Substitutions in a nanobody against a bacterial DUF4258 domain-containing protein

The target is a bacterial DUF4258 domain-containing protein, or possibly one domain of it: MVLRDQLDIRVHAAQRMLERNISVDDVLVVLNTGATIEEYPDDTPYPSRLTLGWVAERPVHVVWATAVTGRIVVITVYEPDSEEWDNTFRRRRT

The starting nanobody, numbered sequentially rather than by an antibody scheme, is: EVQLVESGGRLVRTGGSLRLSCAASGSYLDDYFAGWFRQAPGKEREVVALIIGDGDNTWHADFVKGRFTISRDNAKNTVYLQMNSLKPEDTAVYYCAAFDVDSSDFYWGQGTQVTVSS

A model of the two together, with the target as the first chain:
Amino acid sequence: MVLRDQLDIRVHAAQRMLERNISVDDVLVVLNTGATIEEYPDDTPYPSRLTLGWVAERPVHVVWATAVTGRIVVITVYEPDSEEWDNTFRRRRT
Amino acid sequence: EVQLVESGGRLVRTGGSLRLSCAASGSYLDDYFAGWFRQAPGKEREVVALIIGDGDNTWHADFVKGRFTISRDNAKNTVYLQMNSLKPEDTAVYYCAAFDVDSSDFYWGQGTQVTVSS
Repeated sequence: MVLRDQLDIRVHAAQRMLERNISVDDVLVVLNTGATIEEYPDDTPYPSRLTLGWVAERPVHVVWATAVTGRIVVITVYEPDSEEWDNTFRRRRT
Repeated sequence: EVQLVESGGRLVRTGGSLRLSCAASGSYLDDYFAGWFRQAPGKEREVVALIIGDGDNTWHADFVKGRFTISRDNAKNTVYLQMNSLKPEDTAVYYCAAFDVDSSDFYWGQGTQVTVSS
């Protein structure tokens, strides 16, 4: 279970959260109850993951990584675009 | 045109306190989605604290936990950062940032310098 104290929020993620009215509690809901739908093993400095969750009826994507310290780095947060993602928001449209 | 104006940064001694203010002009900032950020010389900008929605939904970075508190005053359209138990490593330019729904743009203030001496 990811706790509020374990988060390191990158500036880009904070900007997106402010733009979309996505709170830290919402990010924790996604990280603790969501499903990892993509992995990015080539990301630096750490491999990252994309997790889909739902805040009420809003789909939310969180890109995150685990630092060597065990802390959770929140890299970006966004509401997936229905033109780029299917209606489940788990798969990209072709 | 939206402008965010920070104030309150100054030189203080270690262990001292400061209160930074961030006020918007030229637009109404609905719902007060704001944050405080800082950048020390030679370092990347980092998130200090966030407030999103009602004033109870706040987050503070681990390096300021227990010492800094973000808050807002809806009547004054202003966001604050109360900084206690200041340390030399808190020396930085502090920026506020907020999202303006009407323009769909993210805005940064020009920054206010905080310097903590030993």

Every structure and effect described here comes from a computer prediction, not a measurement.

The first design makes F106A in the binder's CDR3, where the phenylalanine rests against target Q15 and L18. Applied to this binder, F106A is predicted to be detrimental to binding. No reliable pose emerges, so the new contacts are unknown, but a methyl group is probably too short to cover this part of the target helix. The starting nanobody remains the current lead.

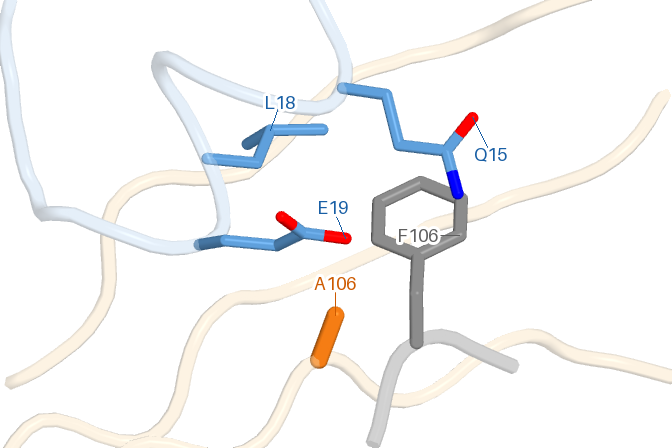
F106A beside target Q15, L18 and E19, with the old side chain in gray, the new one in orange and target residues in blue. Dashes in these pictures mark polar contacts in a single prediction; some don't hold up in repeat predictions, and the text doesn't count them.

Next is A34D in CDR1, at an alanine that only grazes target L18. Once A34D is made, the binder is expected to grip the target more loosely than the current lead does. Its placement is uncertain. A plausible cause is the cost of burying a charge near a leucine, or within the nanobody's own fold. A34 stays.

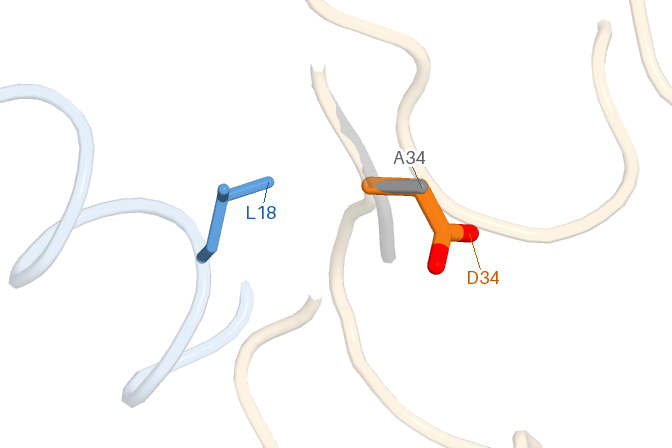
A34D near target L18, with the variant laid onto the earlier design's pose.

N57Y replaces a CDR2 asparagine that hydrogen bonds to target S23. The binder bearing N57Y underperforms the current lead in the prediction. There is no dependable pose to inspect, though the bulky ring may fit poorly where a small polar group sat. The substitution is dropped.

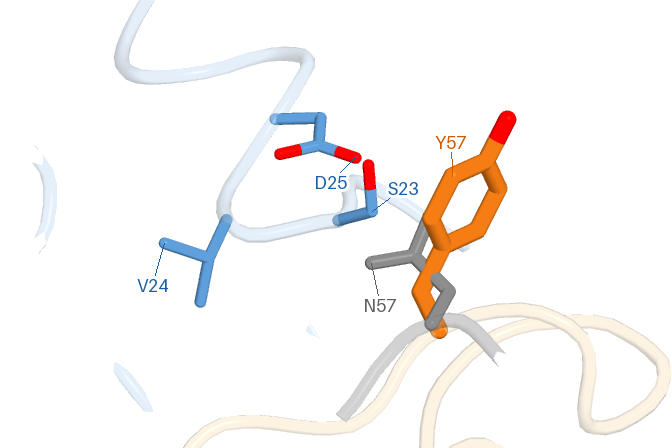
N57Y with target S23, V24 and D25, the variant overlaid on the earlier design's pose.

F106L returns to the CDR3 phenylalanine lying on target Q15 and L18. This substitution is predicted to leave the binder better able to bind the target. Leucine keeps both contacts, while binder I52 loses touch with target I22. The contacts alone don't explain the gain, but leucine may supply the hydrophobic bulk that alanine lacks while fitting more easily than a flat ring. This design becomes the current lead.

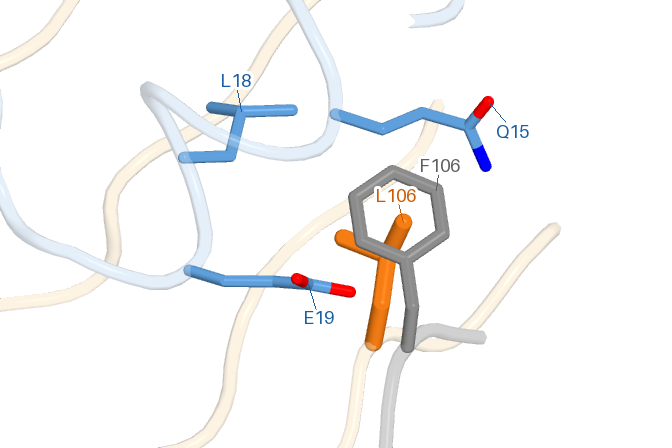
F106L alongside target Q15, L18 and E19.

On that background come F33N in CDR1 and I52F in CDR2. Binder F33 sits against target L18 and N21, and binder I52 against target M17, L18, N21 and S23. Together, the substitutions are predicted to be highly beneficial for binding.

Binder N33 still touches target L18 and now hydrogen bonds to its backbone and to target N21, while binder F52 covers target M17, L18, I22 and S23. Elsewhere, binder L50 reaches target L18, binder N57 settles against target D25, and binder W59 hydrogen bonds to the backbone of target L7. The amide probably satisfies polar groups exposed where the target helix ends, with the ring filling the space alongside, although this design cannot separate their contributions. Both join F106L in the current lead.

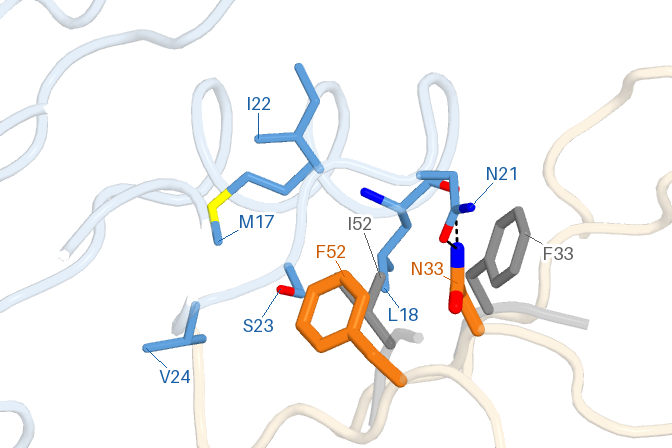
F33N and I52F among target M17, L18, N21, I22, S23 and V24.

G55D changes a CDR2 glycine that has no consistent contact with the target. With G55D in place, the binder is expected to hold the target about as tightly as the current lead does. The aspartate finds no partner and presumably faces solvent. Binder N57 loses its hydrogen bond and packing with target D25, which suggests that these are dispensable. G55 is retained.

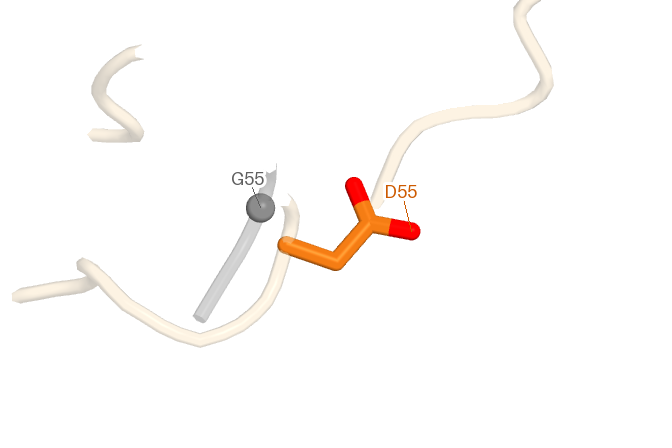
G55D, with no target residue close enough to be drawn.

D54R reverses the charge of the neighboring CDR2 residue, which also stays clear of the target. In the prediction, the binder bearing D54R performs like the current lead. Arginine makes no lasting contact either, and binder N57 stops packing against target D25. Charge seems to matter little at this position, and the lead is unchanged.

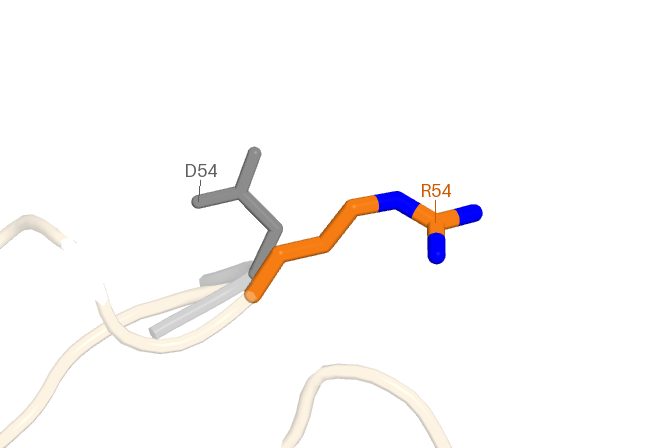
D54R, with no target residue within drawing range.

The next design pairs D31L in CDR1 with S104N in CDR3, where neither original residue steadily touches the target. The pair is predicted to leave the binder just as able to bind. Neither new side chain engages, and the packing of binder N57 on target D25 again drops out. A leucine with no target surface to cover probably has little to offer. Neither substitution is kept.

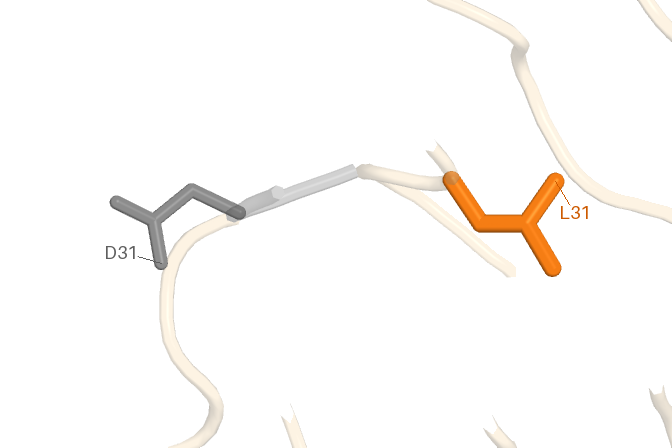
D31L, with the old binder laid onto the new pose and no target residue near enough to show.

N33D and G35N come together in CDR1. Binder N33 hydrogen bonds to target N21 and the backbone of target L18, while binder G35 just brushes that leucine. Applied to this binder, the pair is predicted to be severely detrimental to binding, and the complex cannot be placed with confidence. Aspartate lacks the amide hydrogens needed to donate to a backbone carbonyl, and a side chain at position 35 may crowd target L18. Either could be responsible, and both are discarded.

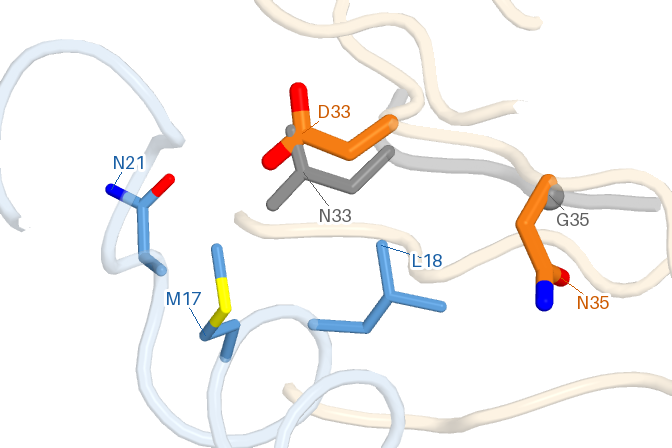
N33D and G35N with target M17, L18 and N21.

S104N is now tried alone, at the CDR3 serine that has no regular partner on the target. Once it is made, the computed grip is about as tight as that of the current lead. The asparagine also stays unengaged, so this looks like an exchange of one solvent-facing polar group for another. The lead keeps S104.

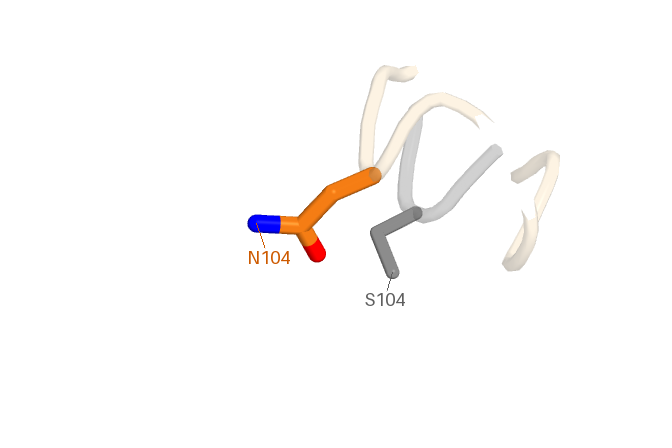
S104N, with no target residue close enough to appear.

D54R is then combined with N57S in CDR2. Binder D54 is off the interface, whereas binder N57 hydrogen bonds to target S23 and D25 and leans on the latter. The binder bearing both is predicted to match the current lead. R54 remains free, and S57 keeps only the hydrogen bond to target D25. Set beside the tyrosine result, this suggests that a small polar residue is enough at position 57. The lead stands.

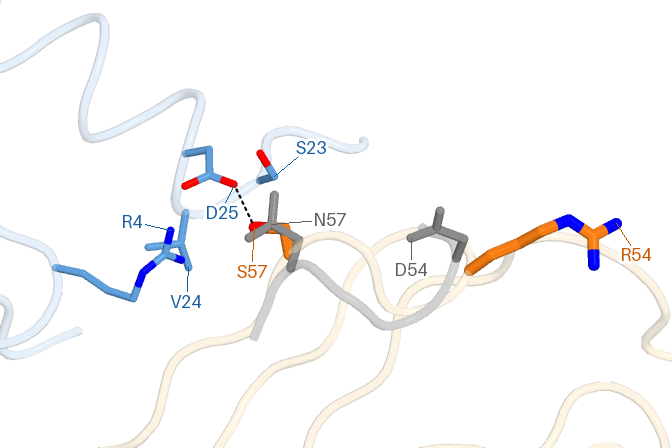
N57S and D54R with target R4, S23, V24 and D25.

Another design combines N33L in CDR1 with W59F in CDR2. Binder N33 engages target L18 and N21, and binder W59 lies on target D8, I9 and V24 while hydrogen bonding to the backbone of target L7. These substitutions are expected to leave the binder far less able to bind. No trustworthy pose results. Neither new side chain can hydrogen bond, and phenylalanine covers less surface than tryptophan, so the loss could come from either site or both. Neither is carried forward.

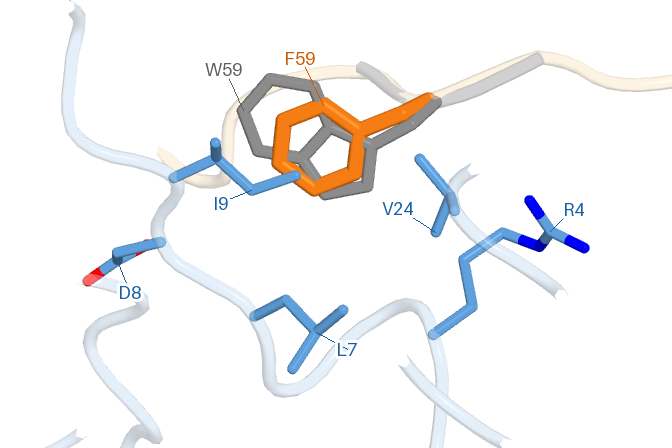
W59F with target R4, L7, D8, I9 and V24.

F99V alters a CDR3 phenylalanine that contacts target L18 and E19. In this binder, F99V is predicted to be neutral for binding. Valine keeps both partners, but the surrounding contacts shift. Binder V101 meets target N21, binder S104 hydrogen bonds to the backbone of target E19, and binder K65 rests on target D5. Meanwhile binder L106 comes away from target Q15, L18 and E19. The gains and losses may simply cancel, and F99 stays.

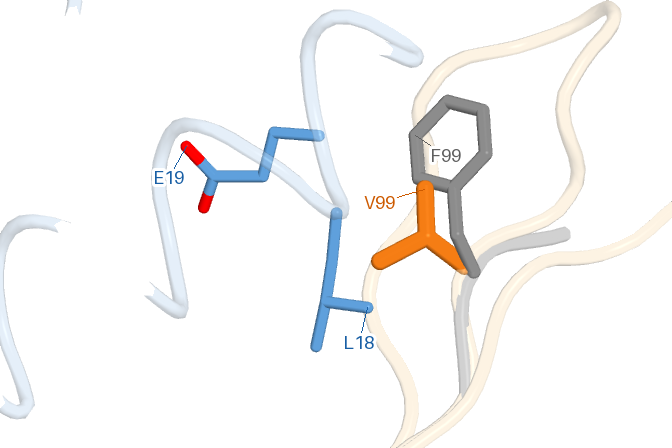
F99V next to target L18 and E19.

F99V is next paired with S104N, changing both the ring on target L18 and E19 and the unengaged CDR3 serine. With both made, the binder is modelled as gripping about as tightly as the current lead. V99 keeps the ring's partners, and N104 only skims target E19. Binder V101 again gains target N21 as binder L106 leaves target Q15 and L18, so CDR3 seems to have more than one workable arrangement. The pair is not adopted.

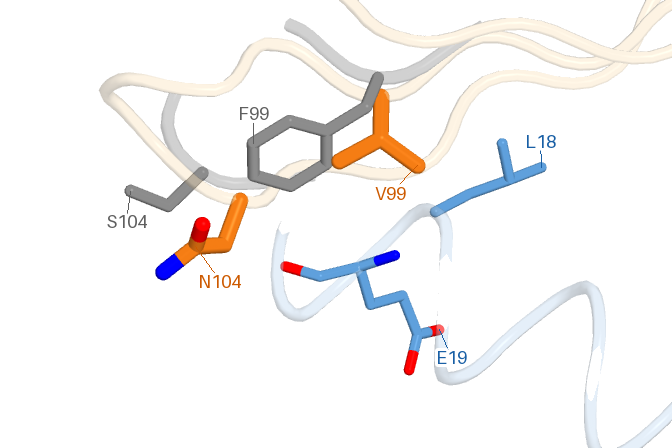
F99V and S104N with target L18 and E19.

G55D and N57S are combined in CDR2, where the glycine has no stable contact and the asparagine hydrogen bonds to target S23 and D25. The binder bearing them performs on a par with the current lead in the prediction. D55 finds no partner, and S57 has only a glancing contact with target S23. The hydrogen bonds at position 57 therefore appear to contribute little. The lead does not change.

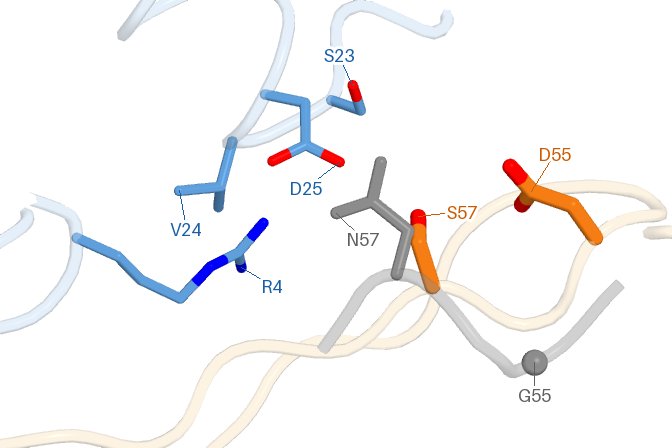
N57S and G55D with target R4, S23, V24 and D25.

N33Y alone replaces the CDR1 asparagine that touches target L18 and hydrogen bonds to its backbone and to target N21. It is predicted to leave the binder much less able to bind the target. Tyrosine lies against target N21 and hydrogen bonds to it, but loses target L18 altogether. Binder F37 and L50 also lose that leucine, and binder F52 loses target I22. The ring probably props the surfaces apart, which fits the earlier gain when F33 was replaced alongside I52F. N33 stays.

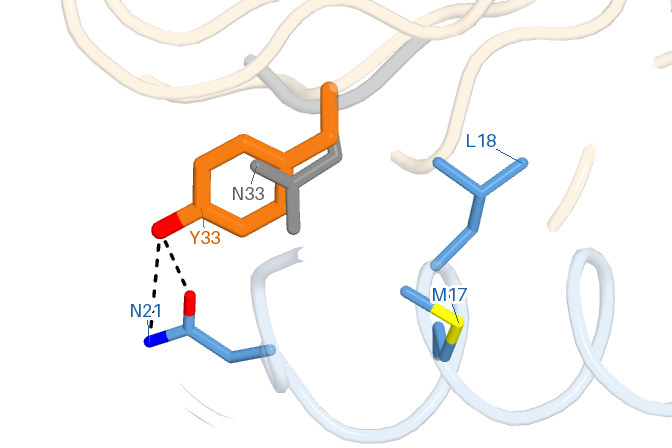
N33Y with target M17, L18 and N21.

L29V shortens a CDR1 leucine that makes no sustained contact with the target. Applied here, L29V is predicted to be neutral for binding. Valine likewise stays off the target, which probably explains the result, and only the packing of binder N57 on target D25 is lost. The substitution is not kept.

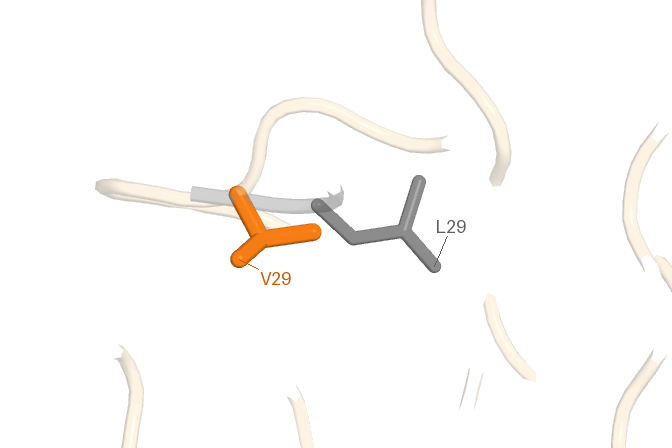
L29V, with no target residue near enough to be drawn.

The best design overall carries F33N, I52F and F106L. Its interface is modelled with confidence, and it is predicted to bind far better than the starting nanobody: EVQLVESGGRLVRTGGSLRLSCAASGSYLDDYNAGWFRQAPGKEREVVALIFGDGDNTWHADFVKGRFTISRDNAKNTVYLQMNSLKPEDTAVYYCAAFDVDSSDLYWGQGTQVTVSS

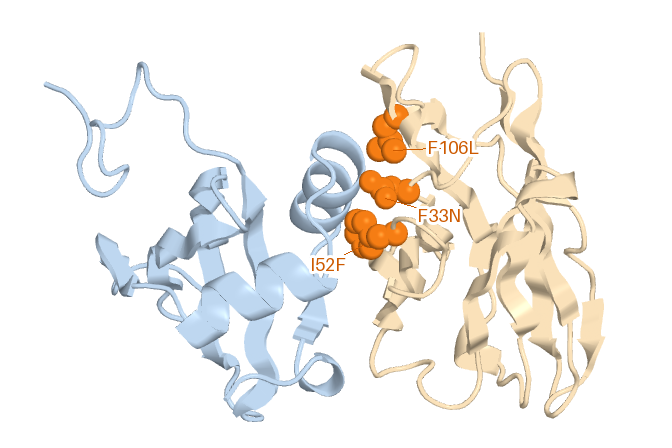
The whole final complex, with the target in pale blue, the binder in pale orange and the side chains that differ from the start as orange spheres.

Against this target, the predictions favor a binder that surrounds target L18 with hydrophobic side chains and offers hydrogen bonds where that helix runs into a loop. The preferred combination is asparagine at binder position 33 with phenylalanine at 52, although F52 is never tested alone. In CDR3, position 106 does best with leucine, ahead of phenylalanine and then alanine, while 99 accepts phenylalanine or valine.

The favored interface also keeps binder W59 on the target strand from L7 to I9. Binder F37, R45, V47, L50 and W108 cover the helix face formed by target V11, A14, Q15 and L18, and binder D62 and K65 form salt bridges with target R71 and D5, respectively. None of these is varied alone, so their importance is inferred from their contacts.

The predictions disfavor tyrosine at binder position 33, aspartate at 34, alanine at 106, and the pairs N33D with G35N and N33L with W59F. Position 57 tolerates asparagine or serine but not tyrosine. The substitutions tried at binder positions 29, 31, 54, 55 and 104 bring no predicted gain, so close fit around target L18 looks like the better place to spend effort.